Minibinder replacements against a KOW domain-containing protein

The target was a KOW domain-containing protein.

Target sequence: MNVGSKVLITEGPHSGKRGRVASVRNRTHLNPYTLYVKVYGPVIRYLWFMEDEVRADLVKSDPIGKADSVNHPSHYTWLPNGLEVIDLTEHMNFNRGNAVKYIARAGRKSKATELEDLKKARWYIEREIFRMEAS

Starting minibinder: GEEEEEESSAARLAIYSSAIEQIISIVWNYRRRRRAGDRREARKQFKKDIKQAKKFLRKQKKKSKNPDAKRFFKDLIKLLDLLEKQ

Predicted complex (target, then binder):
Amino acid sequence: MNVGSKVLITEGPHSGKRGRVASVRNRTHLNPYTLYVKVYGPVIRYLWFMEDEVRADLVKSDPIGKADSVNHPSHYTWLPNGLEVIDLTEHMNFNRGNAVKYIARAGRKSKATELEDLKKARWYIEREIFRMEAS
Amino acid sequence: GEEEEEESSAARLAIYSSAIEQIISIVWNYRRRRRAGDRREARKQFKKDIKQAKKFLRKQKKKSKNPDAKRFFKDLIKLLDLLEKQ
């Protein structure tokens, strides 16, 4: 599975939905979720999957131009406060996740780095737009 | 939960995701409109979209009781300012 691959989700609460791979990361011992997938439905969602939870989808399924509203299932609840950002970013592609990370970090570490962190968030938003234009 | 009416973790996650998606949509639409040829009109609409997004974010910040959420919305507003200056 590569970035841009069309997939059908085959396991879990999103089984039967179609999607497109937005990002791929290396598997680790602690995190087997390697595929960040744009999942199509009444609400477009970006979610992480293991490779065996999806398969190639030969049917065209990529609706364009949808502005997302995010609806997160309540049974995937947040870990304690300090892990809240990680829960969000784990369900996003690399660019969107890093944008969130740097926004959440801005000003918390020190006031002196607030602008640098916001500029990094801006950079990742611009990278995501570039990725979307190339697809 | 019902006991935590102000801002559950799940509700915050949904709002954060929506805010990020809105910012991406604003930048995407600006670049698309600019490419379509009328750069002054694209810029004008971009500024309108940013103003509307800031209004929404200020409302969310005001409603939030969690200091981390308030700061996150504040920083999104600052990010919109950086994007507008370009």

The structures and binding effects described here may be plausible, but all were computed and none measured.

The first round tried R71K+L83R in the binder's third helix, and predicted binding was weaker. One replacement kept a positive charge, while the other added one in place of a hydrophobic side chain. Neither design had a reliably modelled placement on the target, so contacts could not explain the result. The starting design remained the incumbent.

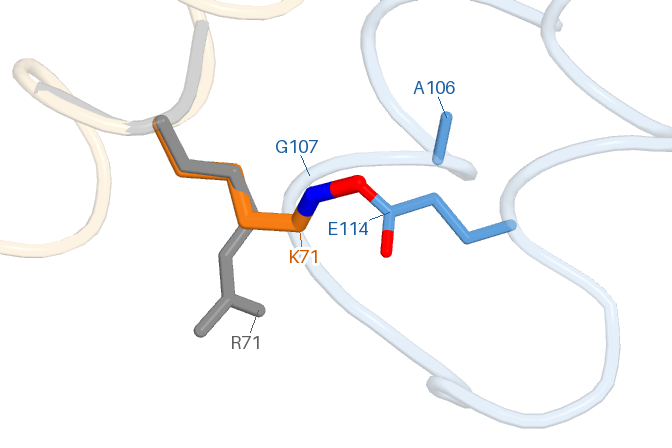
R71K near target Ala106, Gly107 and Glu114, with the old side chain in gray, the new one in orange and the target's residues in blue. In every panel, a dashed line is a polar contact in that particular model; a bond that most other predictions lack is treated as absent in the text.

Round two made L13I in the first helix, with a neutral predicted effect. The isoleucine lay against target Leu83 and Leu88, a reasonable hydrophobic match, but the incumbent offered no dependable pose for comparison. The replacement was not kept.

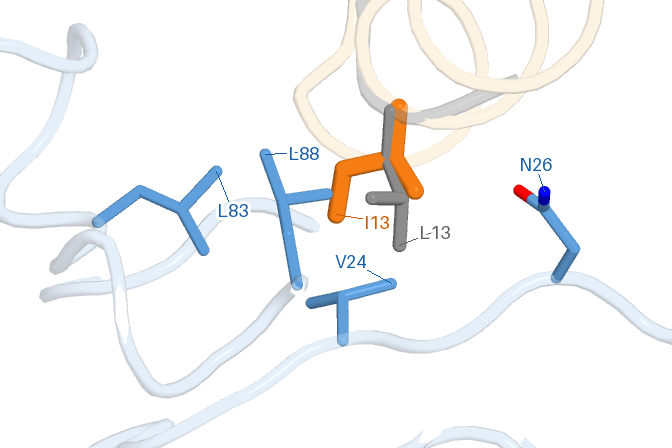
L13I with target Leu83 and Leu88, the old binder overlaid on the new pose.

Round three brought A69M+D75N, both in the third helix, and predicted binding was much stronger. Where the placement had been uncertain, the binder's Asn75 now rested against target Ile103 and Ala106 and hydrogen-bonded to their backbone. Met69 had no consistent contact with the target. An asparagine amide can donate hydrogen bonds to backbone carbonyls, which a charged aspartate cannot, and it costs less to bury. That was a plausible explanation, although the two replacements were not separated. Both went into the new incumbent.

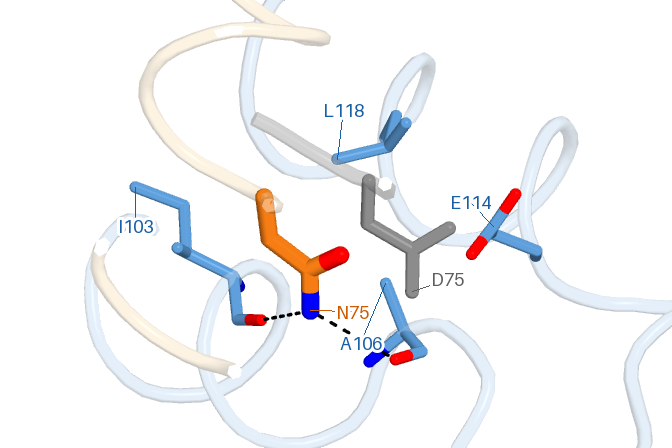
D75N with target Ile103, Ala106, Glu114 and Leu118.

In round four, L13I+D68G came out level in the prediction. Binder position 13 traded target Leu88 for Trp78 and His91, while Gly68 grazed target Pro80 where the aspartate had made no lasting contact. The binder moved, and its Ala14 and Ser18 reached target Trp48, with Ala14 adding a backbone hydrogen bond. These new contacts brought no net predicted benefit, and the incumbent stayed.

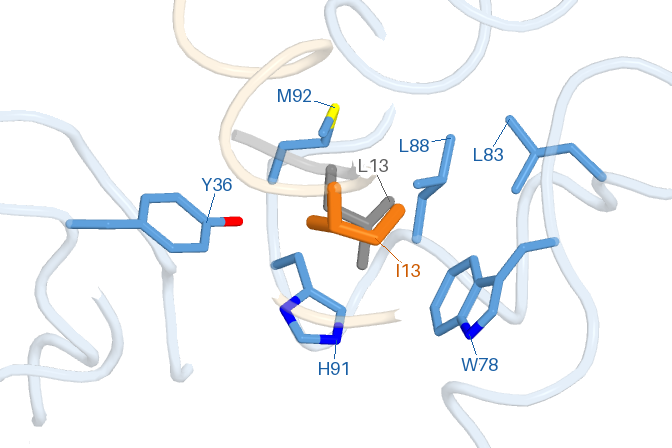
L13I among target Trp78, Leu83, Leu88 and His91.

Round five tested S17I+L82I and left predicted binding about unchanged. Binder position 17, in the first helix, touched target Met92 as either serine or isoleucine. In a shifted pose, position 82 in the third helix kept target Leu118 and Arg122 but exchanged Lys119 for Leu115. Neither replacement was carried forward.

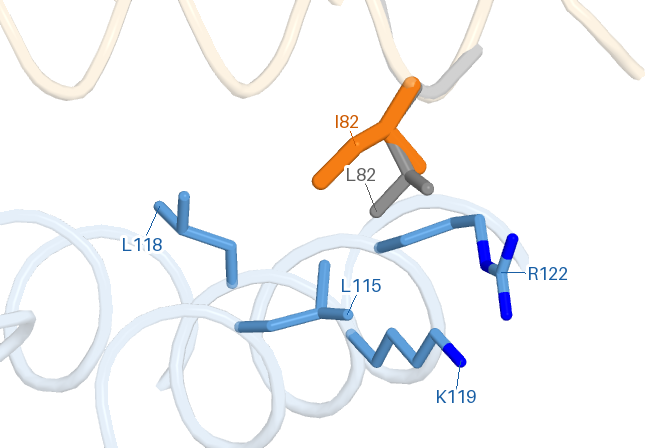
L82I with target Leu115, Leu118, Lys119 and Arg122.

L82I was tried alone in round six, and the predicted effect was again neutral. The pose moved, with the same exchange of target Lys119 for Leu115. Either aliphatic side chain seemed able to cover target Leu118 and the hydrocarbon portion of Arg122, and the comparison suggested that S17I had done little in the previous round. The incumbent kept its leucine.

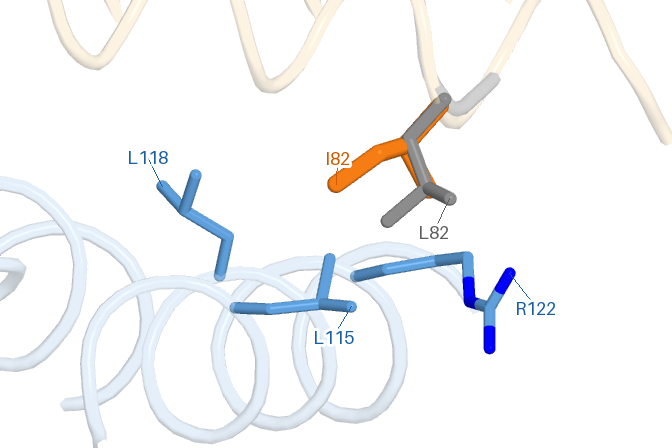
L82I beside target Leu115, Leu118 and Arg122, with the old binder superimposed.

Round seven combined R35K+N75V, which came out far behind in the prediction. The binder's Lys35, in the first helix, preserved the arginine's salt bridge to target Glu133. Val75 still touched target Ile103 and Ala106, but its side chain could not hydrogen-bond to their backbone. As the binder shifted, its Phe72 lost target Ala104 and its Lys78 lost target Leu118. The missing hydrogen bonds were the likelier cause, though the pairing left that unproven. Both replacements were dropped.

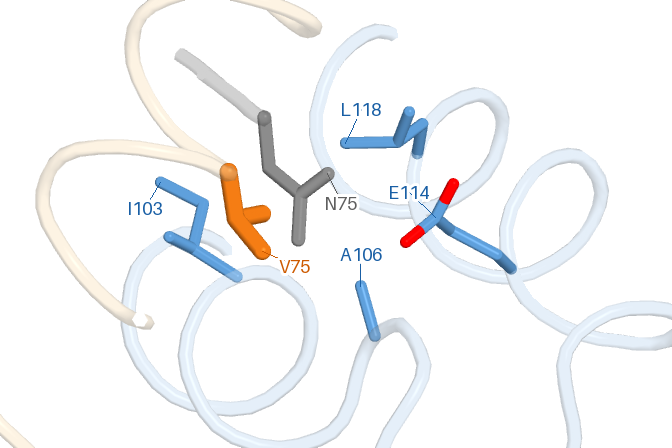
N75V with target Ile103, Ala106, Glu114 and Leu118.

With E21V+L82A in round eight, predicted binding was much weaker. The binder's Glu21, in the first helix, had formed a salt bridge with target Arg96, which valine only brushed. Ala82 scarcely reached target Arg122, whereas leucine had covered Leu118, Lys119 and Arg122. The pose changed, and the binder's Ile20 also came away from target Arg96. With a charge pair and hydrophobic coverage removed together, the loss could not be assigned to either, and the incumbent stood.

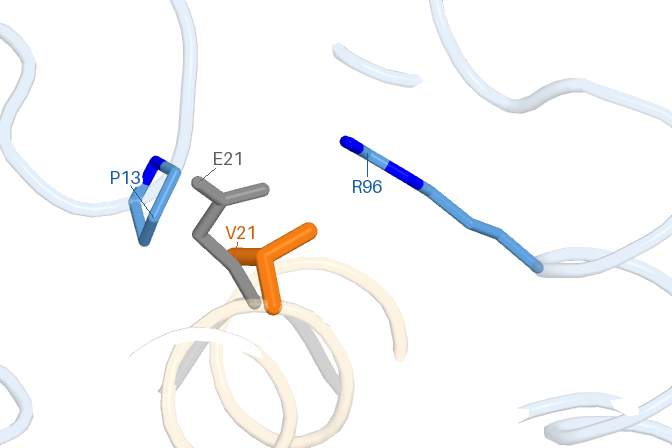
E21V near target Pro13 and Arg96, with the old binder overlaid.

Round nine introduced F72W+L82F in the third helix, and the predicted effect was strongly negative. The binder's Phe72 had sat against target Ile103 and Ala104. Tryptophan kept Ala104 but reached toward target Leu79, Val85 and Leu88, while Phe82 exchanged target Leu118 for Leu115. In the altered pose, binder Tyr16 and Arg71 gained hydrogen bonds to the backbone of target Ala104, but binder Trp28 lost target Glu133. The larger side chains may have pushed the helix out of its better fit. The pair was discarded.

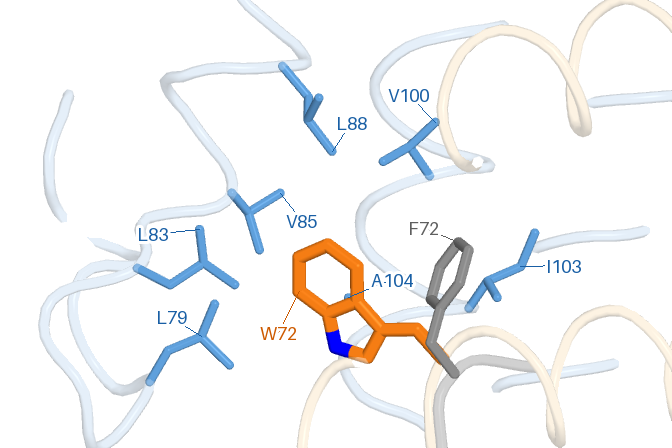
F72W among target Leu79, Val85, Leu88, Ile103 and Ala104.

Round ten used L76W+L82Y, also in the third helix, and fell far behind in the prediction. Binder Trp76 touched target Ile103 just as leucine had, so its extra bulk found no new partner. Tyr82 retained target Lys119 and Arg122 but lost Leu118, and the binder moved. Both aromatics tried at position 82 had lost that leucine, hinting at a poor fit, although neither was tested alone. The incumbent was retained.

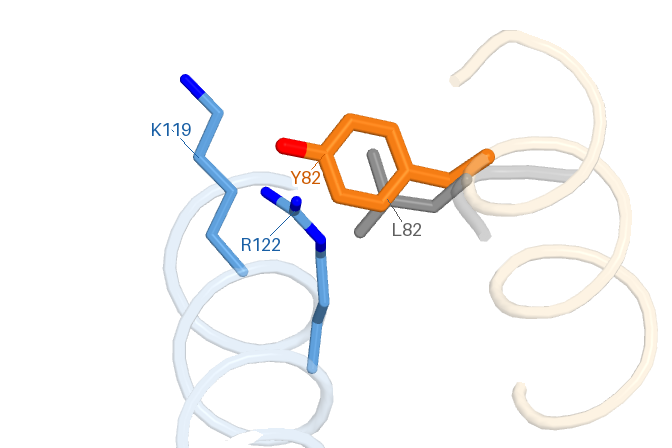
L82Y with target Lys119 and Arg122, the old binder superimposed on the new pose.

In round eleven, L79Y made predicted binding much weaker. The binder's Leu79, in the third helix, had spanned target Ile103 and Arg122. Tyrosine left Ile103 and lay along target Ala121, Arg122 and Ile125. The pose shifted, separating binder Lys78 from target Leu118 and binder Leu83 from target Arg122. The long, rigid ring probably could not fit where leucine had, and so disturbed its neighbours. Leucine stayed.

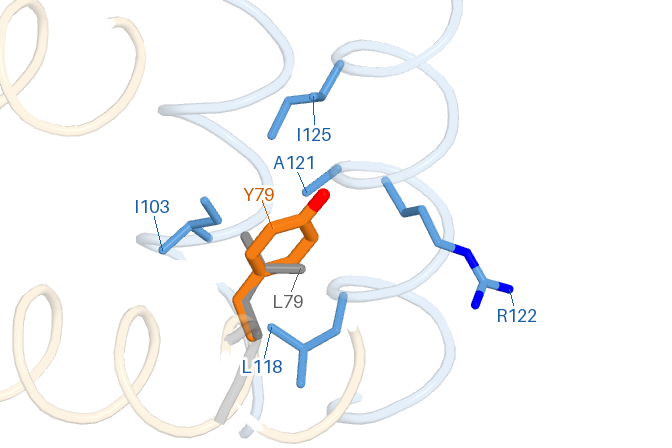
L79Y with target Ile103, Ala121, Arg122 and Ile125, and the old binder overlaid.

Round twelve paired I20E+F72L, with a large negative predicted effect. The binder's Ile20, in the first helix, had nestled against target Arg96 and Val100, while glutamate only skimmed these and target Met92 and Ala99. Leu72 kept the phenylalanine's partners, target Ile103 and Ala104. The binder moved, its Tyr16 gaining target Leu88 and its Trp28 losing target Glu133. A carboxylate on a mostly hydrophobic patch was the more likely problem, particularly as it made no salt bridge with Arg96, but it was not isolated. Neither replacement was kept.

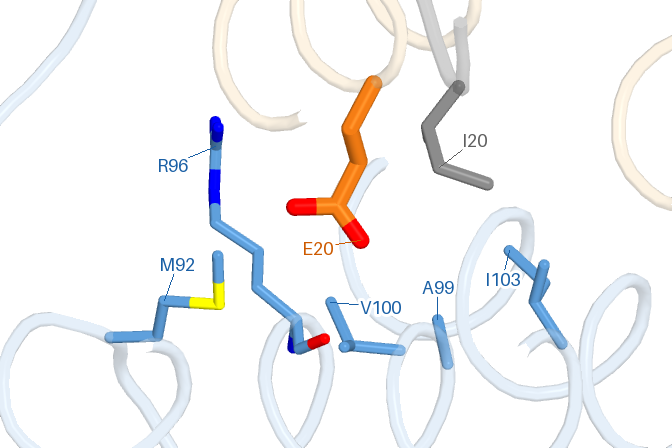
I20E facing target Met92, Arg96, Ala99 and Val100.

N75F, in round thirteen, came out far behind in the prediction. The binder's Phe75 lost the hydrogen bonds to the backbone of target Ile103 and Ala106, and lay instead against Ala106, Gly107, Glu114 and Leu118. With the pose displaced, binder Arg71 lost target Arg108 and binder Lys78 lost target Glu114. Together with the valine result, this suggested that hydrophobic contact was no substitute for the amide's hydrogen bonds. Asn75 remained in the incumbent.

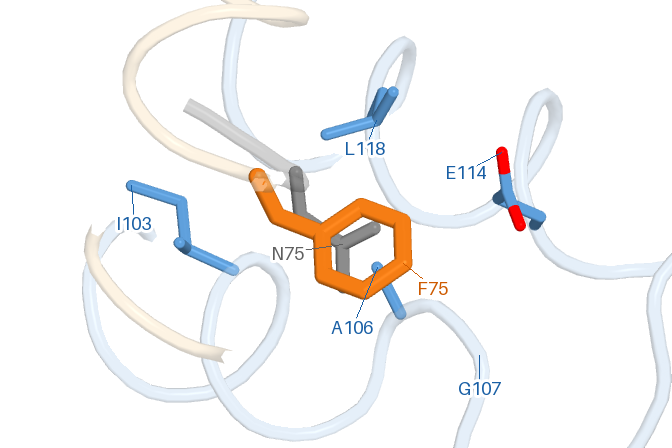
N75F with target Ile103, Ala106, Gly107, Glu114 and Leu118.

Round fourteen made Y16W+W28L in the first helix, and predicted binding hardly changed. In a shifted pose, binder Trp16 added target Leu88 to the tyrosine's contact with Val100. Leu28 kept target Met132 and Glu133 and added Ile129. Both sites seemed to accept another hydrophobic shape, unless opposing effects had cancelled. The pair was not adopted.

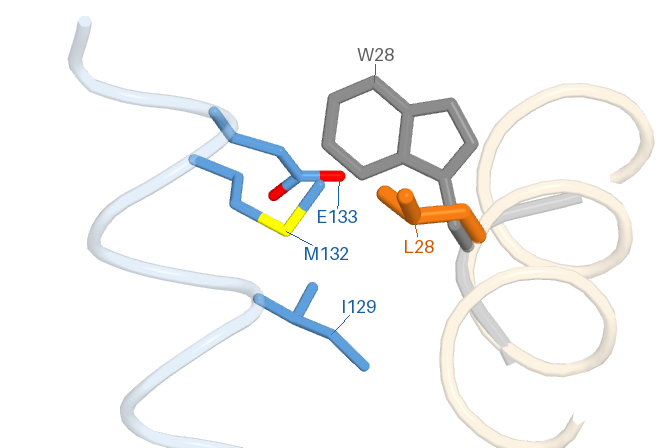
W28L beside target Ile129, Met132 and Glu133, with the old binder superimposed.

For E21Q in round fifteen, the predicted effect was neutral. The binder's glutamine replaced the salt bridge to target Arg96 with a hydrogen bond, and the pose moved. A negative charge was therefore apparently unnecessary here, though the incumbent kept its glutamate.

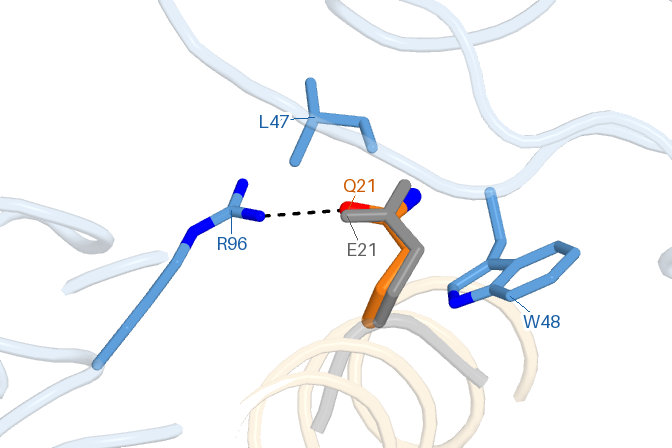
E21Q with target Leu47, Trp48 and Arg96, and the old binder overlaid.

Round sixteen tested R12M in the first helix, and predicted binding was stronger. The binder's Arg12 had made no persistent contact, whereas methionine settled against Pro80 in a target loop. The binder shifted and its Tyr16 gained target Leu88. A flexible, nonpolar side chain probably suited the proline ring better than a charged one. The gain came even though binder Glu21 lost its salt bridge to target Arg96 and binder Arg71 lost its contact with target Arg108. This design became the incumbent.

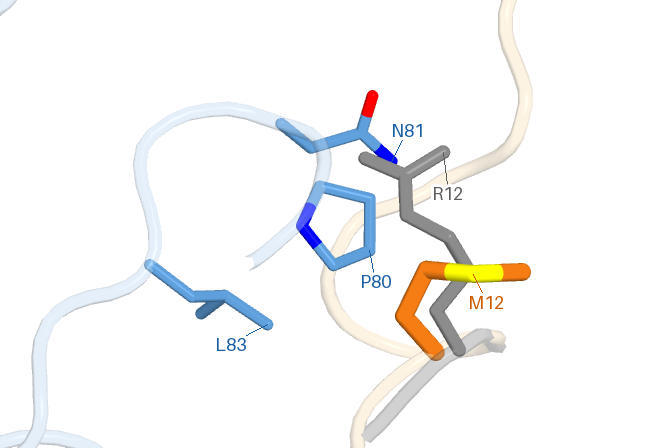
R12M beside target Pro80, Asn81 and Leu83, with the old binder superimposed.

In round seventeen, W28Y+K85E finished even in the prediction. Binder Tyr28 held target Met132 and Glu133 but gave up Ile129, and position 85, at the end of the third helix, had no regular target partner with either charge. Binder Glu2 picked up target Tyr33, and the contacts of binder Glu21 and Arg71 returned, without a net predicted gain. The incumbent was unchanged.

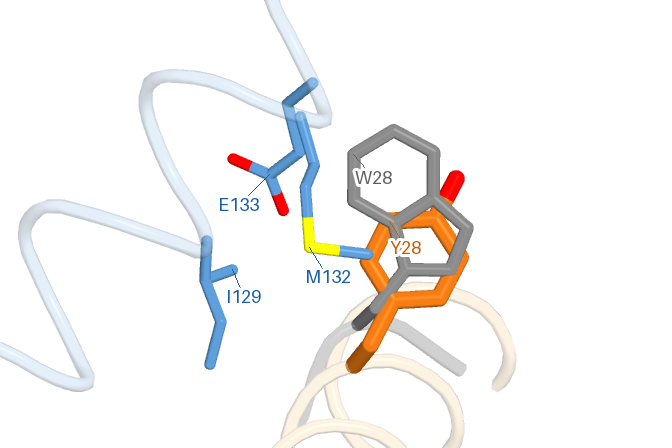
W28Y with target Ile129, Met132 and Glu133.

Round eighteen tried F72V, and predicted binding stayed about the same. The binder's Phe72 had covered target Val100, Ile103 and Ala104, while valine reached only Ala104. As the pose adjusted, binder Tyr16 met target Ile103 and hydrogen-bonded to the backbone of Val100, and binder Glu21 regained its salt bridge. These gains may have offset the smaller side chain and the contacts that binder Met12, Leu13 and Ile20 lost with target Pro80, His91 and Ala99, respectively. Phenylalanine was kept, but it appeared dispensable.

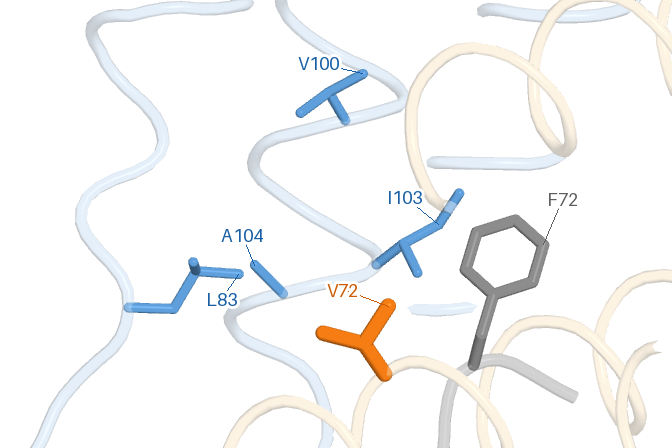
F72V with target Leu83, Val100, Ile103 and Ala104.

With S9A in round nineteen, the predicted effect was negative. The binder's Ser9, near the start of the first helix, had lightly touched target Ile44, Asn81 and Leu83, and alanine only brushed Leu83. Binder Glu21 recovered its salt bridge to target Arg96. Such faint contact changes did not readily explain the loss, and serine was retained.

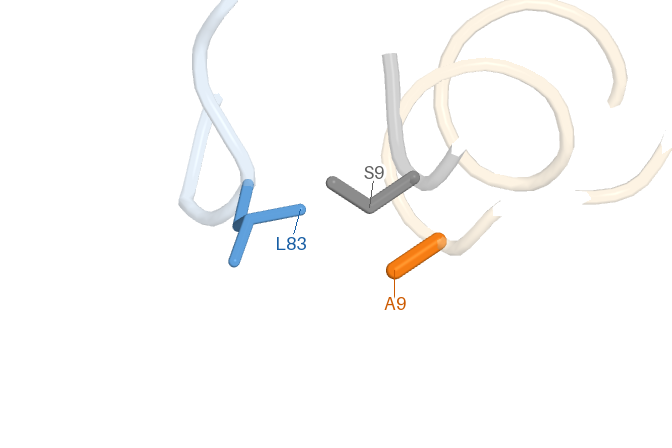
S9A near target Leu83, with the old binder overlaid on the new pose.

The best design overall was the incumbent from round sixteen, carrying R12M+A69M+D75N. It came out far ahead of the start in the prediction, with a confidently modelled interface.

Its sequence: GEEEEEESSAAMLAIYSSAIEQIISIVWNYRRRRRAGDRREARKQFKKDIKQAKKFLRKQKKKSKNPDMKRFFKNLIKLLDLLEKQ

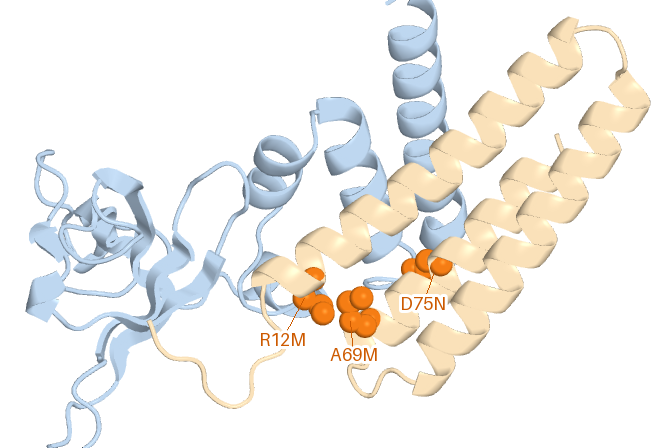
The whole final complex, with the target in pale blue, the binder in pale orange and the side chains that differ from the start as orange spheres.

Against this target, the predictions favored two helices presenting a mostly hydrophobic face with a specific polar anchor. On the binder's third helix, that anchor was Asn75, hydrogen-bonded to the backbone of target Ile103 and Ala106. Nearby, they favored leucine at binder position 79, between target Ile103 and Arg122, and leucine or isoleucine at 82, against target Leu118. Binder Leu76 and Phe72 also covered target Ile103, although valine was tolerated at 72.

On the first helix, the predictions favored methionine at 12 against target Pro80, serine at 9, and probably a hydrophobic residue at 20 against target Val100. Binder Leu13 and Tyr16 covered the area around target Leu83, while Ile24, Val27 and Trp28 lay along the target helix bearing Ile129 and Met132, with some latitude at 13, 16 and 28. Salt bridges joined binder Arg31, Asp68 and Lys78 to target Glu133, Arg108 and Glu114, respectively, but their individual value was not established, and the one from binder Glu21 appeared optional.

The clearest things to avoid, by these predictions, were a hydrophobic replacement for binder Asn75 and tyrosine at 79. Tryptophan at 72 or 76, an aromatic or alanine at 82, and glutamate at 20 were also suspect, though each was seen only alongside another replacement.